The target is a BAH domain-containing protein from Caenorhabditis tropicalis.

Target sequence: MENILHLAERSKELILDKSVIYSYSLNTFVKYWLDHRIDNLKFLTIRMRWFAEASIFNGIESRITETTEVVNYRSYTGELYRLSPGKRLRRGDGVIASLCYNPRTDTLNFGVVAVE

Starting binder sequence: HIVSLDGLTIDGFLVDAEARRKGDILEIEISVARSPDEPARTYTVFMRYADGDDDAEILSVTQKSDPDVPPDSAISLDDVGRIAFALRELYLNQ

A model of the two together, with the target as the first chain:
């Protein structure tokens, strides 16, 4: 996870669907984003080995709302990624992100969807 | 038009790359290996063509090869970032 975070600090988009992480590692990622430690990043896609929602949101459950609004992200490679249905995270500065898990591909998509 | 940047050693890695410019964006296809006897890993990196207000910011990194290599022999994503910046500098000095 540490190498992913270092690159995320300098990148707008990471497409890592050939890499696999655990839910506790994604929890660390989300906490870093909430703490403004990866402000440049707009989109991440990565595979999950063991998707466990409770582990991903451990310690931040109060910051999550459900979302069904249709939201997509278009990558620099031109590919379209879904960011709904899933969870929304609101950061203290009003930036909102969405997390969408696809159980068919075991892929987690994270994307910034709004700035208030 | 593609520029080939082949047979390089960057940070101790063996690097081959193809770079193409699309306006203000440089697309770099990177093949990187730790030694001639190990399989190469491939990445696509998008970055700004020249230093600007964003100061060599990486726009996108896509991992193209499967990660079925031995533990601890993997090329880190942080290494990919440093290699990409070096490749952009080489491209700019063409």
């Amino acid at each position: 996870m540490e190498n992913i975070l270092h690159l995320a600090e300098r990148s707008k988009e990471l497409i890592l669907d050939k890499s696999v992480i655990y839910s506790y590692s994604l929890n660390t990622f989300v906490k870093y984003w909430l703490d403004h430690r990866i402000d440049n990043l707009k989109f991440l896609t990565i595979r999950m080995r063991w998707f466990a929602e409770a582990s991903i949101f451990n310690g931040i459950e109060s910051r999550i709302t459900e979302t069904t609004e249709v939201v997509n992200y278009r990558s620099y490679t031109g590919e379209l990624y879904r960011l709904s249905p899933g969870k929304r995270l609101r950061r203290g500065d009003g930036v909102i992100a969405s997390l969408c898990y696809n159980p068919r591909t075991d892929t987690l998509n994270f994307g910034v969807v709004a700035v208030e | 038009h593609i520029v080939s940047l082949d047979g390089l050693t960057i940070d101790g890695f063996l690097v081959d790359a193809e770079a193409r410019r699309k306006g203000d964006i440089l697309e770099i296809e990177i093949s990187v290996a730790r030694s001639p006897d190990e399989p190469a890993r491939t990445y696509t990196v998008f970055m700004r063509y020249a230093d600007g207000d964003d100061d060599a910011e990486i726009l996108s990194v896509t991992q193209k090869s499967d990660p079925d290599v031995p533990p601890d022999s993997a090329i880190s994503l942080d290494d990919v970032g440093r290699i990409a910046f070096a490749l952009r500098e080489l491209y700019l000095n063409q």

All structures and effects on binding described here are computational predictions rather than measurements.

## Mutant 1: position 8

Changing the binder's leucine 8 to alanine makes the modelled interaction far weaker. Neither side chain has a steady contact with the target, so the interface offers no explanation. Leu8 lies in the binder's second strand and may help to support the fold. The starting design remains the current lead.

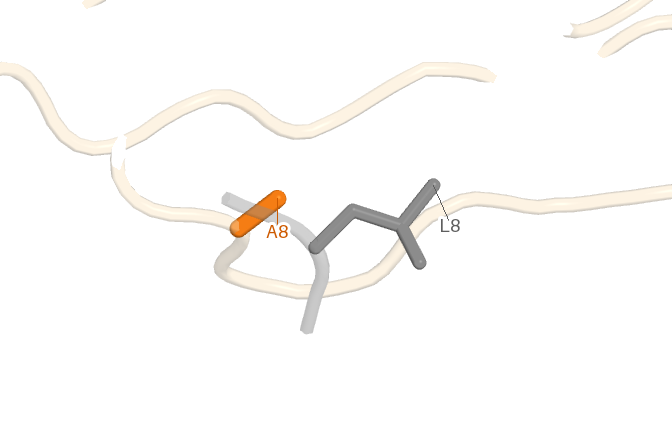
Leucine 8 to alanine, with the old binder superposed on the new pose, the old side chain gray and the new one orange; target residues, blue in close-ups, are too distant to appear. Here and below, any dashes link polar atoms that lie close in one sampled model; the discussion ignores those that don't recur across predictions.

## Mutant 2: positions 63 and 67

With glutamine 63 to glutamate and proline 67 to valine, computed binding goes up. Glu63, in the binder's sixth strand, keeps the glutamine's contacts with target Ile15, Leu16, Lys18 and Ser19 and adds hydrogen bonds to the backbone of Lys18 and Ser19. A carboxylate suits backbone amides, although this one lies near the like charge of target Asp17.

In the following loop, Val67 only grazes target Lys18, where the proline rested. However, binder Asp68 gains a salt bridge to target Arg47, and binder Val69 a backbone hydrogen bond to Lys18. Either change could be responsible, and both enter the current lead.

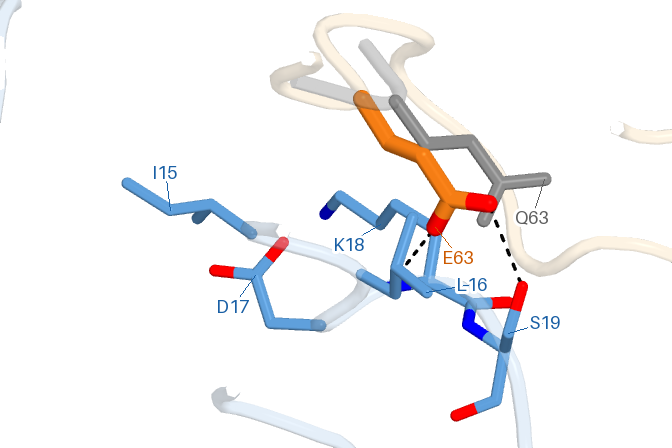
Glutamine 63 to glutamate, beside target residues Ile15 to Ser19.

## Mutant 3: positions 59 and 76

The mutant combining leucine 59 to tryptophan with serine 76 to threonine ranks lower than the current lead. In the sixth strand, Leu59 lies against target Lys12 and Tyr76. The tryptophan loses the Tyr76 contact, as does neighbouring binder Ser60, and also loses a backbone hydrogen bond to Lys12. The binder's new loop threonine sits more closely against target Asn3 than the serine does. A poor fit of the bulky indole is plausible, but the two effects cannot be separated.

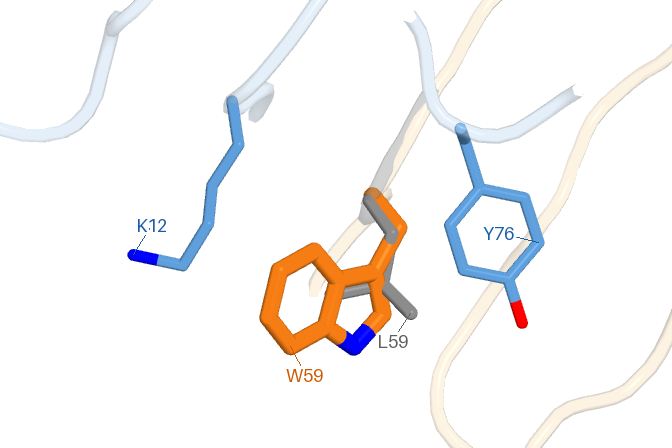
Leucine 59 to tryptophan, with target Lys12 and Tyr76.

## Mutant 4: positions 46 and 63

Phenylalanine 46 to tryptophan, together with glutamate 63 to histidine, leaves the binder much less likely to bind, by the model. Trp46, in the fifth strand, covers target Tyr76 and Thr77 as the phenylalanine does. His63 retains the hydrogen bond to target Ser19 but lacks the glutamate's bonds to the backbone of Lys18 and Ser19, and binder Val69 slips off Lys18. The visible losses cluster around position 63, though the tryptophan may also contribute.

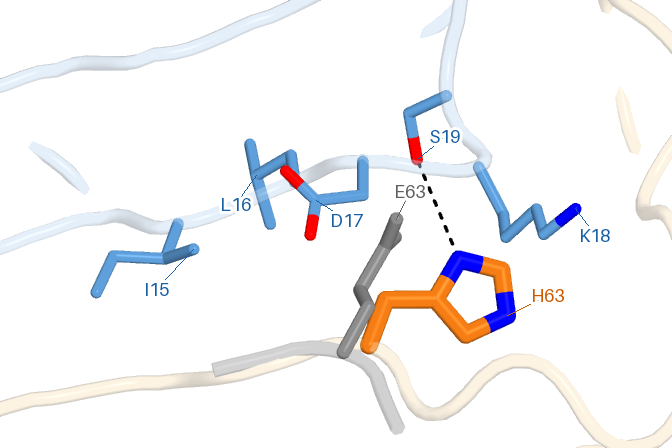
Glutamate 63 to histidine, alongside the target segment from Ile15 to Ser19.

## Mutant 5: positions 68 and 78

Aspartate 68 to proline and aspartate 78 to asparagine together come out behind in the prediction. The loop proline cannot form the salt bridge to target Arg47 and only brushes that residue and Lys18. In the binder's helix, Asn78 extends the aspartate's contacts with target Asn3 and His6 into hydrogen bonds with the backbone of Glu2, Asn3, His6 and Leu7, while binder Leu77 loses touch with Leu7. The added bonds may not repay the lost salt bridge and nonpolar contact.

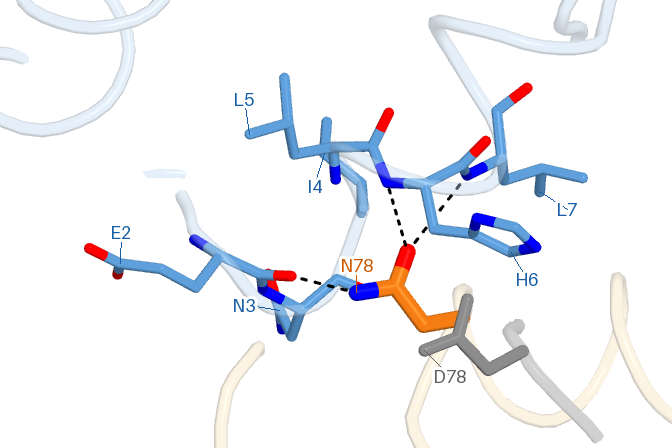
Aspartate 78 to asparagine, with target residues Glu2 to Leu7.

## Mutant 6: positions 46 and 78

Computed binding goes down with phenylalanine 46 to serine and aspartate 78 to leucine. Ser46 scarcely reaches target Tyr76 and loses Thr77. Leu78 cannot reproduce the aspartate's side-chain hydrogen bond to target His6. Binder residues 76 to 78 now bond through their backbone to target Asn3, but binder Leu77 leaves target Ile4 and Leu7. Reduced nonpolar contact at both sites is a likely cost, although neither change is tested alone.

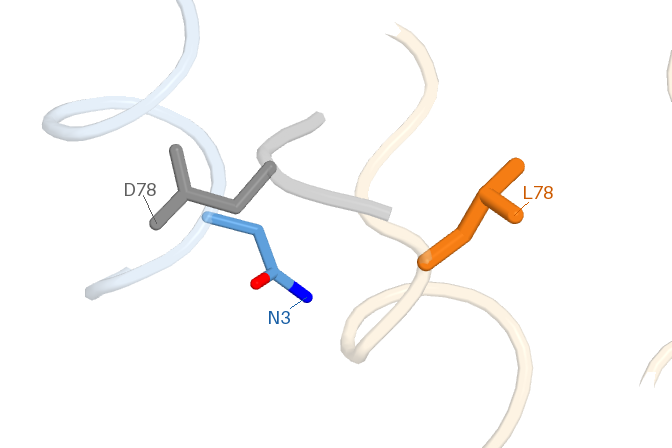
Aspartate 78 to leucine near target Asn3, with the old binder superposed on the new pose.

## Mutant 7: position 62

Threonine 62 to valine makes the modelled interaction stronger. Both residues rest against target Ile15 from the sixth strand. Valine keeps the branched shape that favors a strand and replaces a hydroxyl with a methyl group, probably a better match for isoleucine. Farther away, binder Asp78 trades its hydrogen bond with target His6 for one to the Leu7 backbone, and binder Glu63 is no longer close to target Asp17. Val62 joins the current lead.

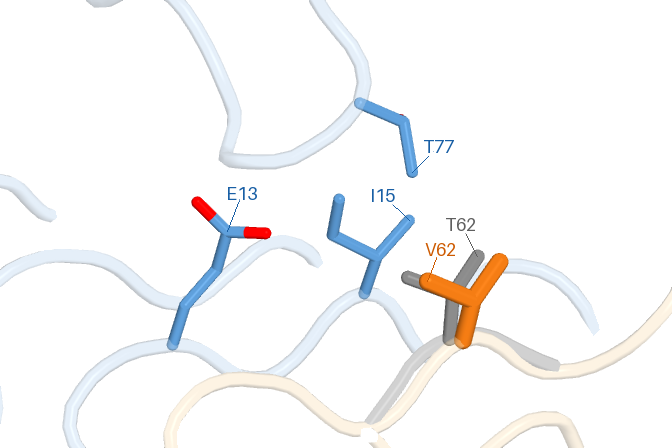
Threonine 62 to valine, with target Glu13, Ile15 and Thr77.

## Mutant 8: position 60

With serine 60 to glycine, the binder ranks far lower, and the model cannot place it reliably on the target. Ser60 hydrogen-bonds to target Glu13 and lies against both Glu13 and Tyr76. Glycine removes that side chain and adds flexibility, which may loosen the sixth strand where it pairs with the target.

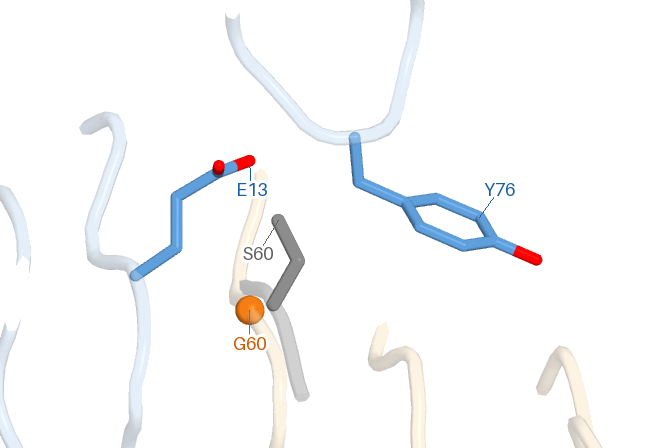
Serine 60 to glycine, with target Glu13 and Tyr76.

## Mutant 9: positions 39 and 73

A binder carrying proline 39 to lysine and serine 73 to tyrosine is less likely to bind, by the model. Both positions lie in loops and have no lasting contact with the target before or after, so the contacts leave the decline unexplained.

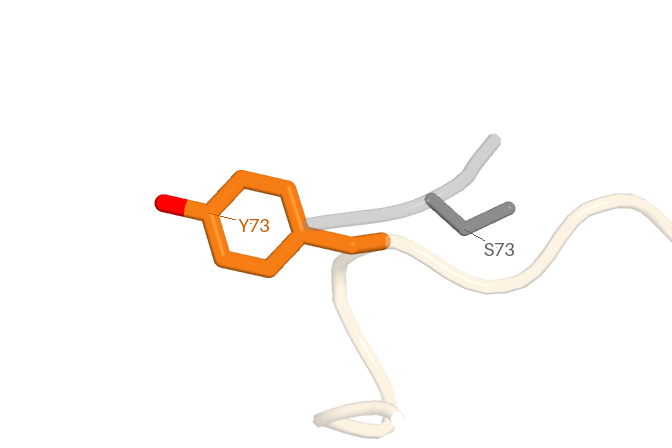
Serine 73 to tyrosine, with no target residue near enough to be drawn.

## Mutant 10: position 41

Arginine 41 to lysine comes out far behind in the prediction. Arg41, in the fifth strand, only skims target Lys18 and Ser19, and the lysine makes no steady contact. Elsewhere, binder Asp78 loses its bond to the target Leu7 backbone while binder Leu77 regains contact with Leu7. These small shifts hardly account for so large a drop. The guanidinium group may have a role within the binder that lysine cannot fill.

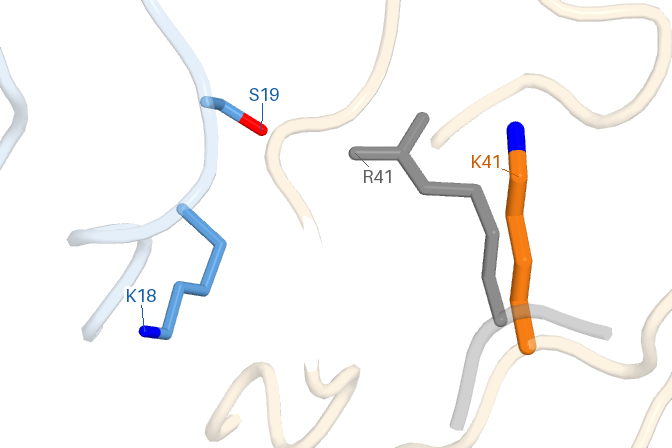
Arginine 41 to lysine, with target Lys18 and Ser19.

## Mutant 11: position 77

Computed binding falls sharply on changing leucine 77 to tyrosine. From the binder's helix, Leu77 nestles against target Ile4 and Leu16. The tyrosine keeps these contacts, reaches Leu7 and hydrogen-bonds to Ser19, but loses the backbone bond to Asn3. Binder Asp78 also lets go of target His6 and Leu7, and binder Ile58 loses its backbone bond to target Arg10. The larger, more polar side chain appears to gain its contacts by displacing other parts of the interface.

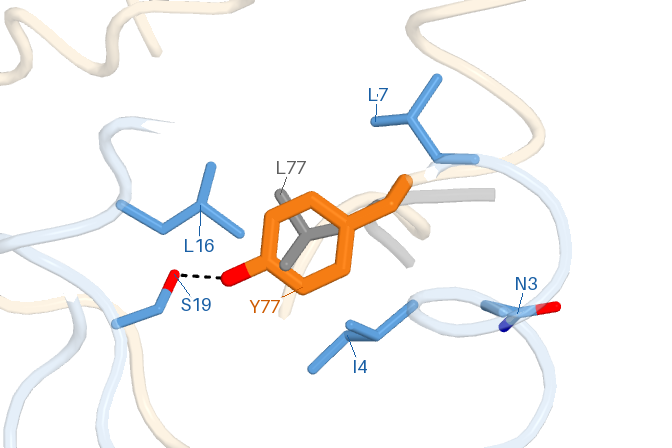
Leucine 77 to tyrosine, among target Asn3, Ile4, Leu7, Leu16 and Ser19.

## Mutant 12: positions 59 and 63

Leucine 59 to tyrosine with glutamate 63 to valine ranks about level with the current lead. Tyr59 preserves the contacts with target Lys12 and Tyr76 and adds a backbone hydrogen bond to Lys12. Val63 gives up target Lys18 and Ser19 but stays against Leu16 and gains a backbone bond to Asp17. Binder Arg48 also replaces Phe46 against target Tyr76. Gains and losses may cancel, so neither change is necessarily neutral alone, and neither is kept.

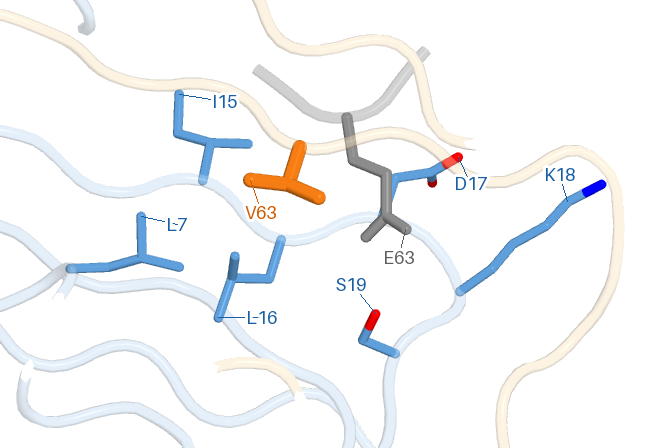
Glutamate 63 to valine, with target Leu7 and residues Ile15 to Ser19.

## Mutant 13: position 77

The modelled interaction gets much weaker with leucine 77 to lysine, and no dependable bound arrangement emerges. Lysine brings a charge to the spot where leucine meets target Ile4 and Leu16. Taken with the tyrosine result, this suggests that the patch prefers a nonpolar side chain of moderate size.

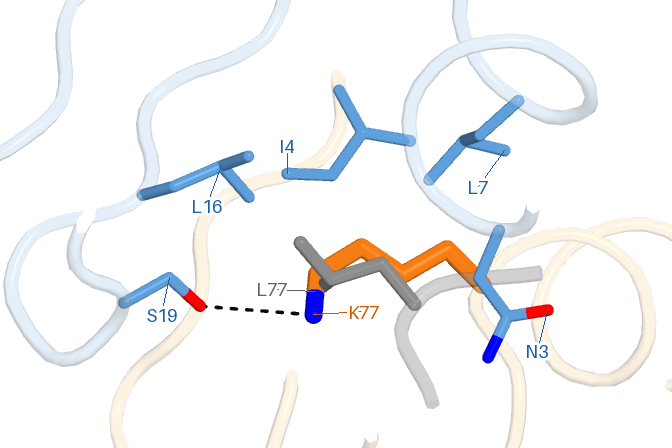
Leucine 77 to lysine, with target Asn3, Ile4, Leu7, Leu16 and Ser19.

## Mutant 14: position 76

Changing the binder's serine 76 to glutamate leaves computed binding essentially unchanged. The glutamate keeps the loop's contact with target Asn3 and adds a hydrogen bond to it. Such a bond may gain little if water can satisfy the same groups. The current lead retains serine.

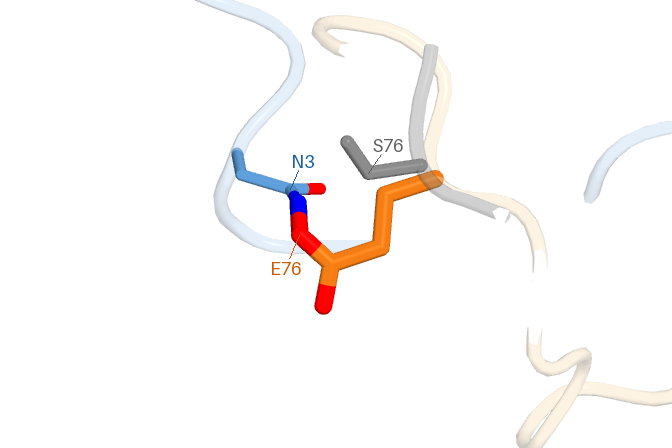
Serine 76 to glutamate, next to target Asn3.

## Mutant 15: position 59

Leucine 59 to proline makes the binder far less likely to bind, by the model. The side-chain contacts with target Lys12 and Tyr76 disappear, along with the backbone hydrogen bond to Glu13, leaving a new backbone bond to Lys12. Proline has no amide hydrogen and fits poorly within strands, so it probably disrupts the pairing of the two chains.

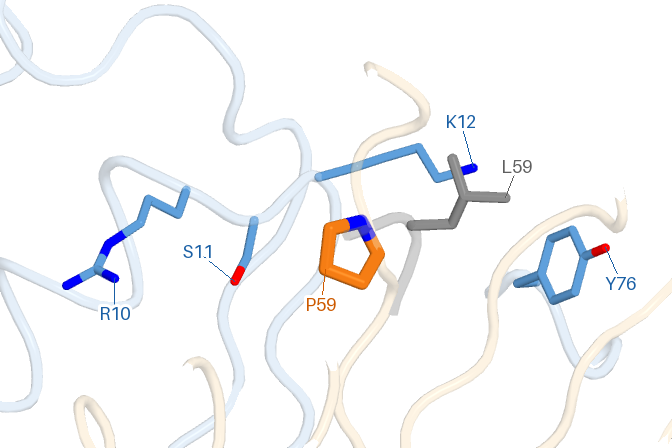
Leucine 59 to proline, with target Arg10, Ser11, Lys12 and Tyr76.

## Mutant 16: positions 59 and 63

Paired with glutamate 63 to lysine, leucine 59 to isoleucine ranks far lower. Ile59 keeps its contacts with target Glu13 and Tyr76 but loses Lys12. Lys63 retains most of the glutamate's contacts, apart from the bond to the target Ser19 backbone, while placing a positive charge beside target Lys18. Repulsion there is a reasonable inference, though the isoleucine may share the cost.

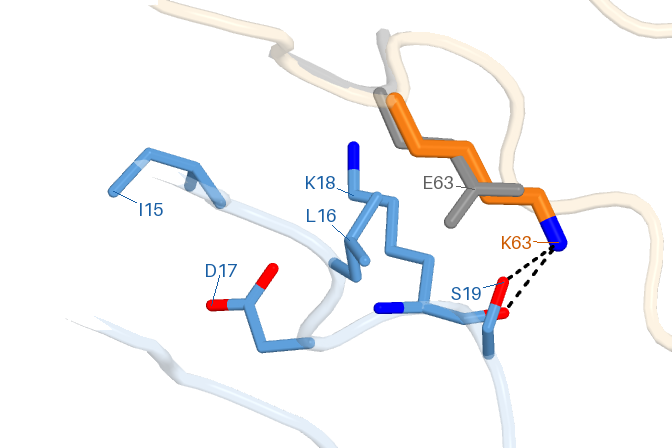
Glutamate 63 to lysine, facing target residues Ile15 to Ser19.

## Mutant 17: position 63

On its own, glutamate 63 to arginine sends computed binding steeply down. Arg63 still bonds to the target Ile15 backbone and to Ser19, but no longer lies against Leu16 or Lys18, and it loses the glutamate's bonds to the backbone of that loop. Binder Ile58 also leaves target Arg10 and Ser11, and binder Leu77 leaves Ile4. With histidine and lysine also faring poorly in paired changes, and valine tolerated in another pair, the site seems to disfavor basic residues more than it requires an acid.

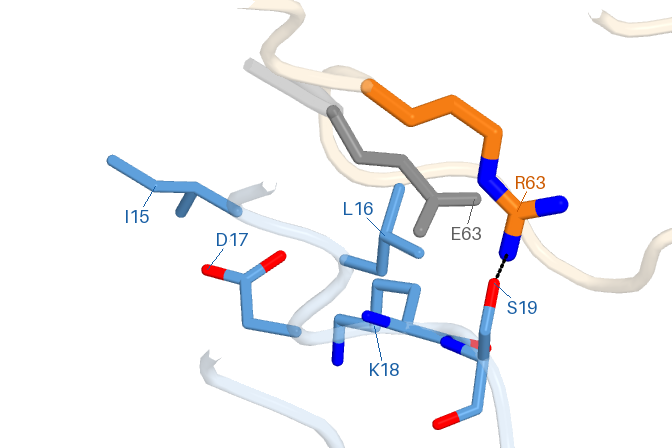
Glutamate 63 to arginine, with target residues Ile15 to Ser19.

## Mutant 18: position 65

Serine 65 to threonine comes out ahead in the prediction. Both residues make only glancing contact with target Lys18, so the contacts do not explain the gain. The branched threonine might steady the loop that follows the binder's sixth strand. The change is carried into the current lead.

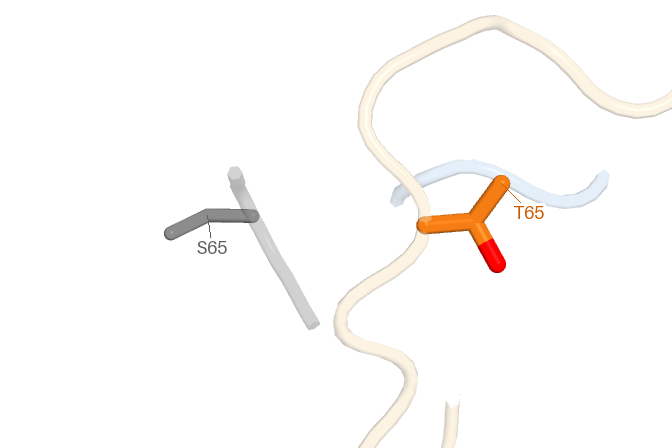
Serine 65 to threonine, with the old binder superposed on the new pose and no target residue close enough to appear.

## What the predictions favor

The best design overall is mutant 18, which carries Val62, Glu63, Thr65 and Val67. It ranks far higher than the starting design, and its interface is predicted with confidence.

Final binder sequence: HIVSLDGLTIDGFLVDAEARRKGDILEIEISVARSPDEPARTYTVFMRYADGDDDAEILSVVEKTDVDVPPDSAISLDDVGRIAFALRELYLNQ

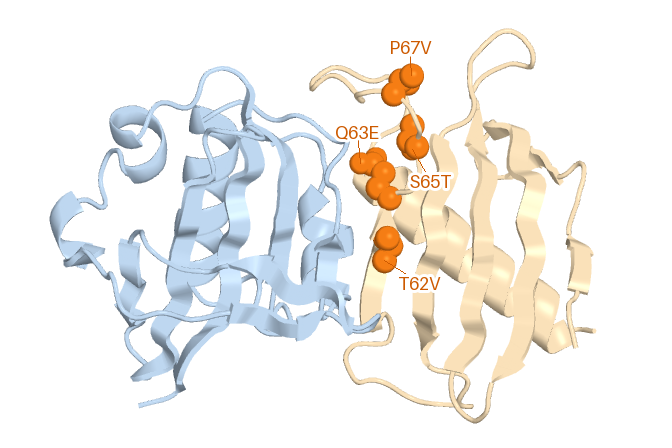
The final complex, with the target pale blue, the binder pale orange and the side chains that differ from the start as orange spheres.

The predictions favor a binder that pairs its backbone, from residue 57 to 63, with the target's from Arg10 to Ile15. Along this stretch they favor leucine, or possibly tyrosine, at 59 against target Tyr76, serine at 60 for target Glu13, and nonpolar valine at 62 against target Ile15. Glutamate at 63 suits the backbone of target Lys18 and Ser19, although its benefit is seen only together with binder Val67.

Beside the strand, the model prefers leucine at 77 against target Ile4 and Leu16. Paired changes give more tentative support to binder Phe46 against target Tyr76 and Thr77, binder Asp68 opposite target Arg47, and binder Asp78 at the target's first helix. Binder Leu8, Arg41 and Thr65 are also favored, despite little or no contact with the target.

The changes to avoid, by these predictions, are proline at 59, glycine at 60, a positive charge at 63, and a bulky or charged side chain at 77.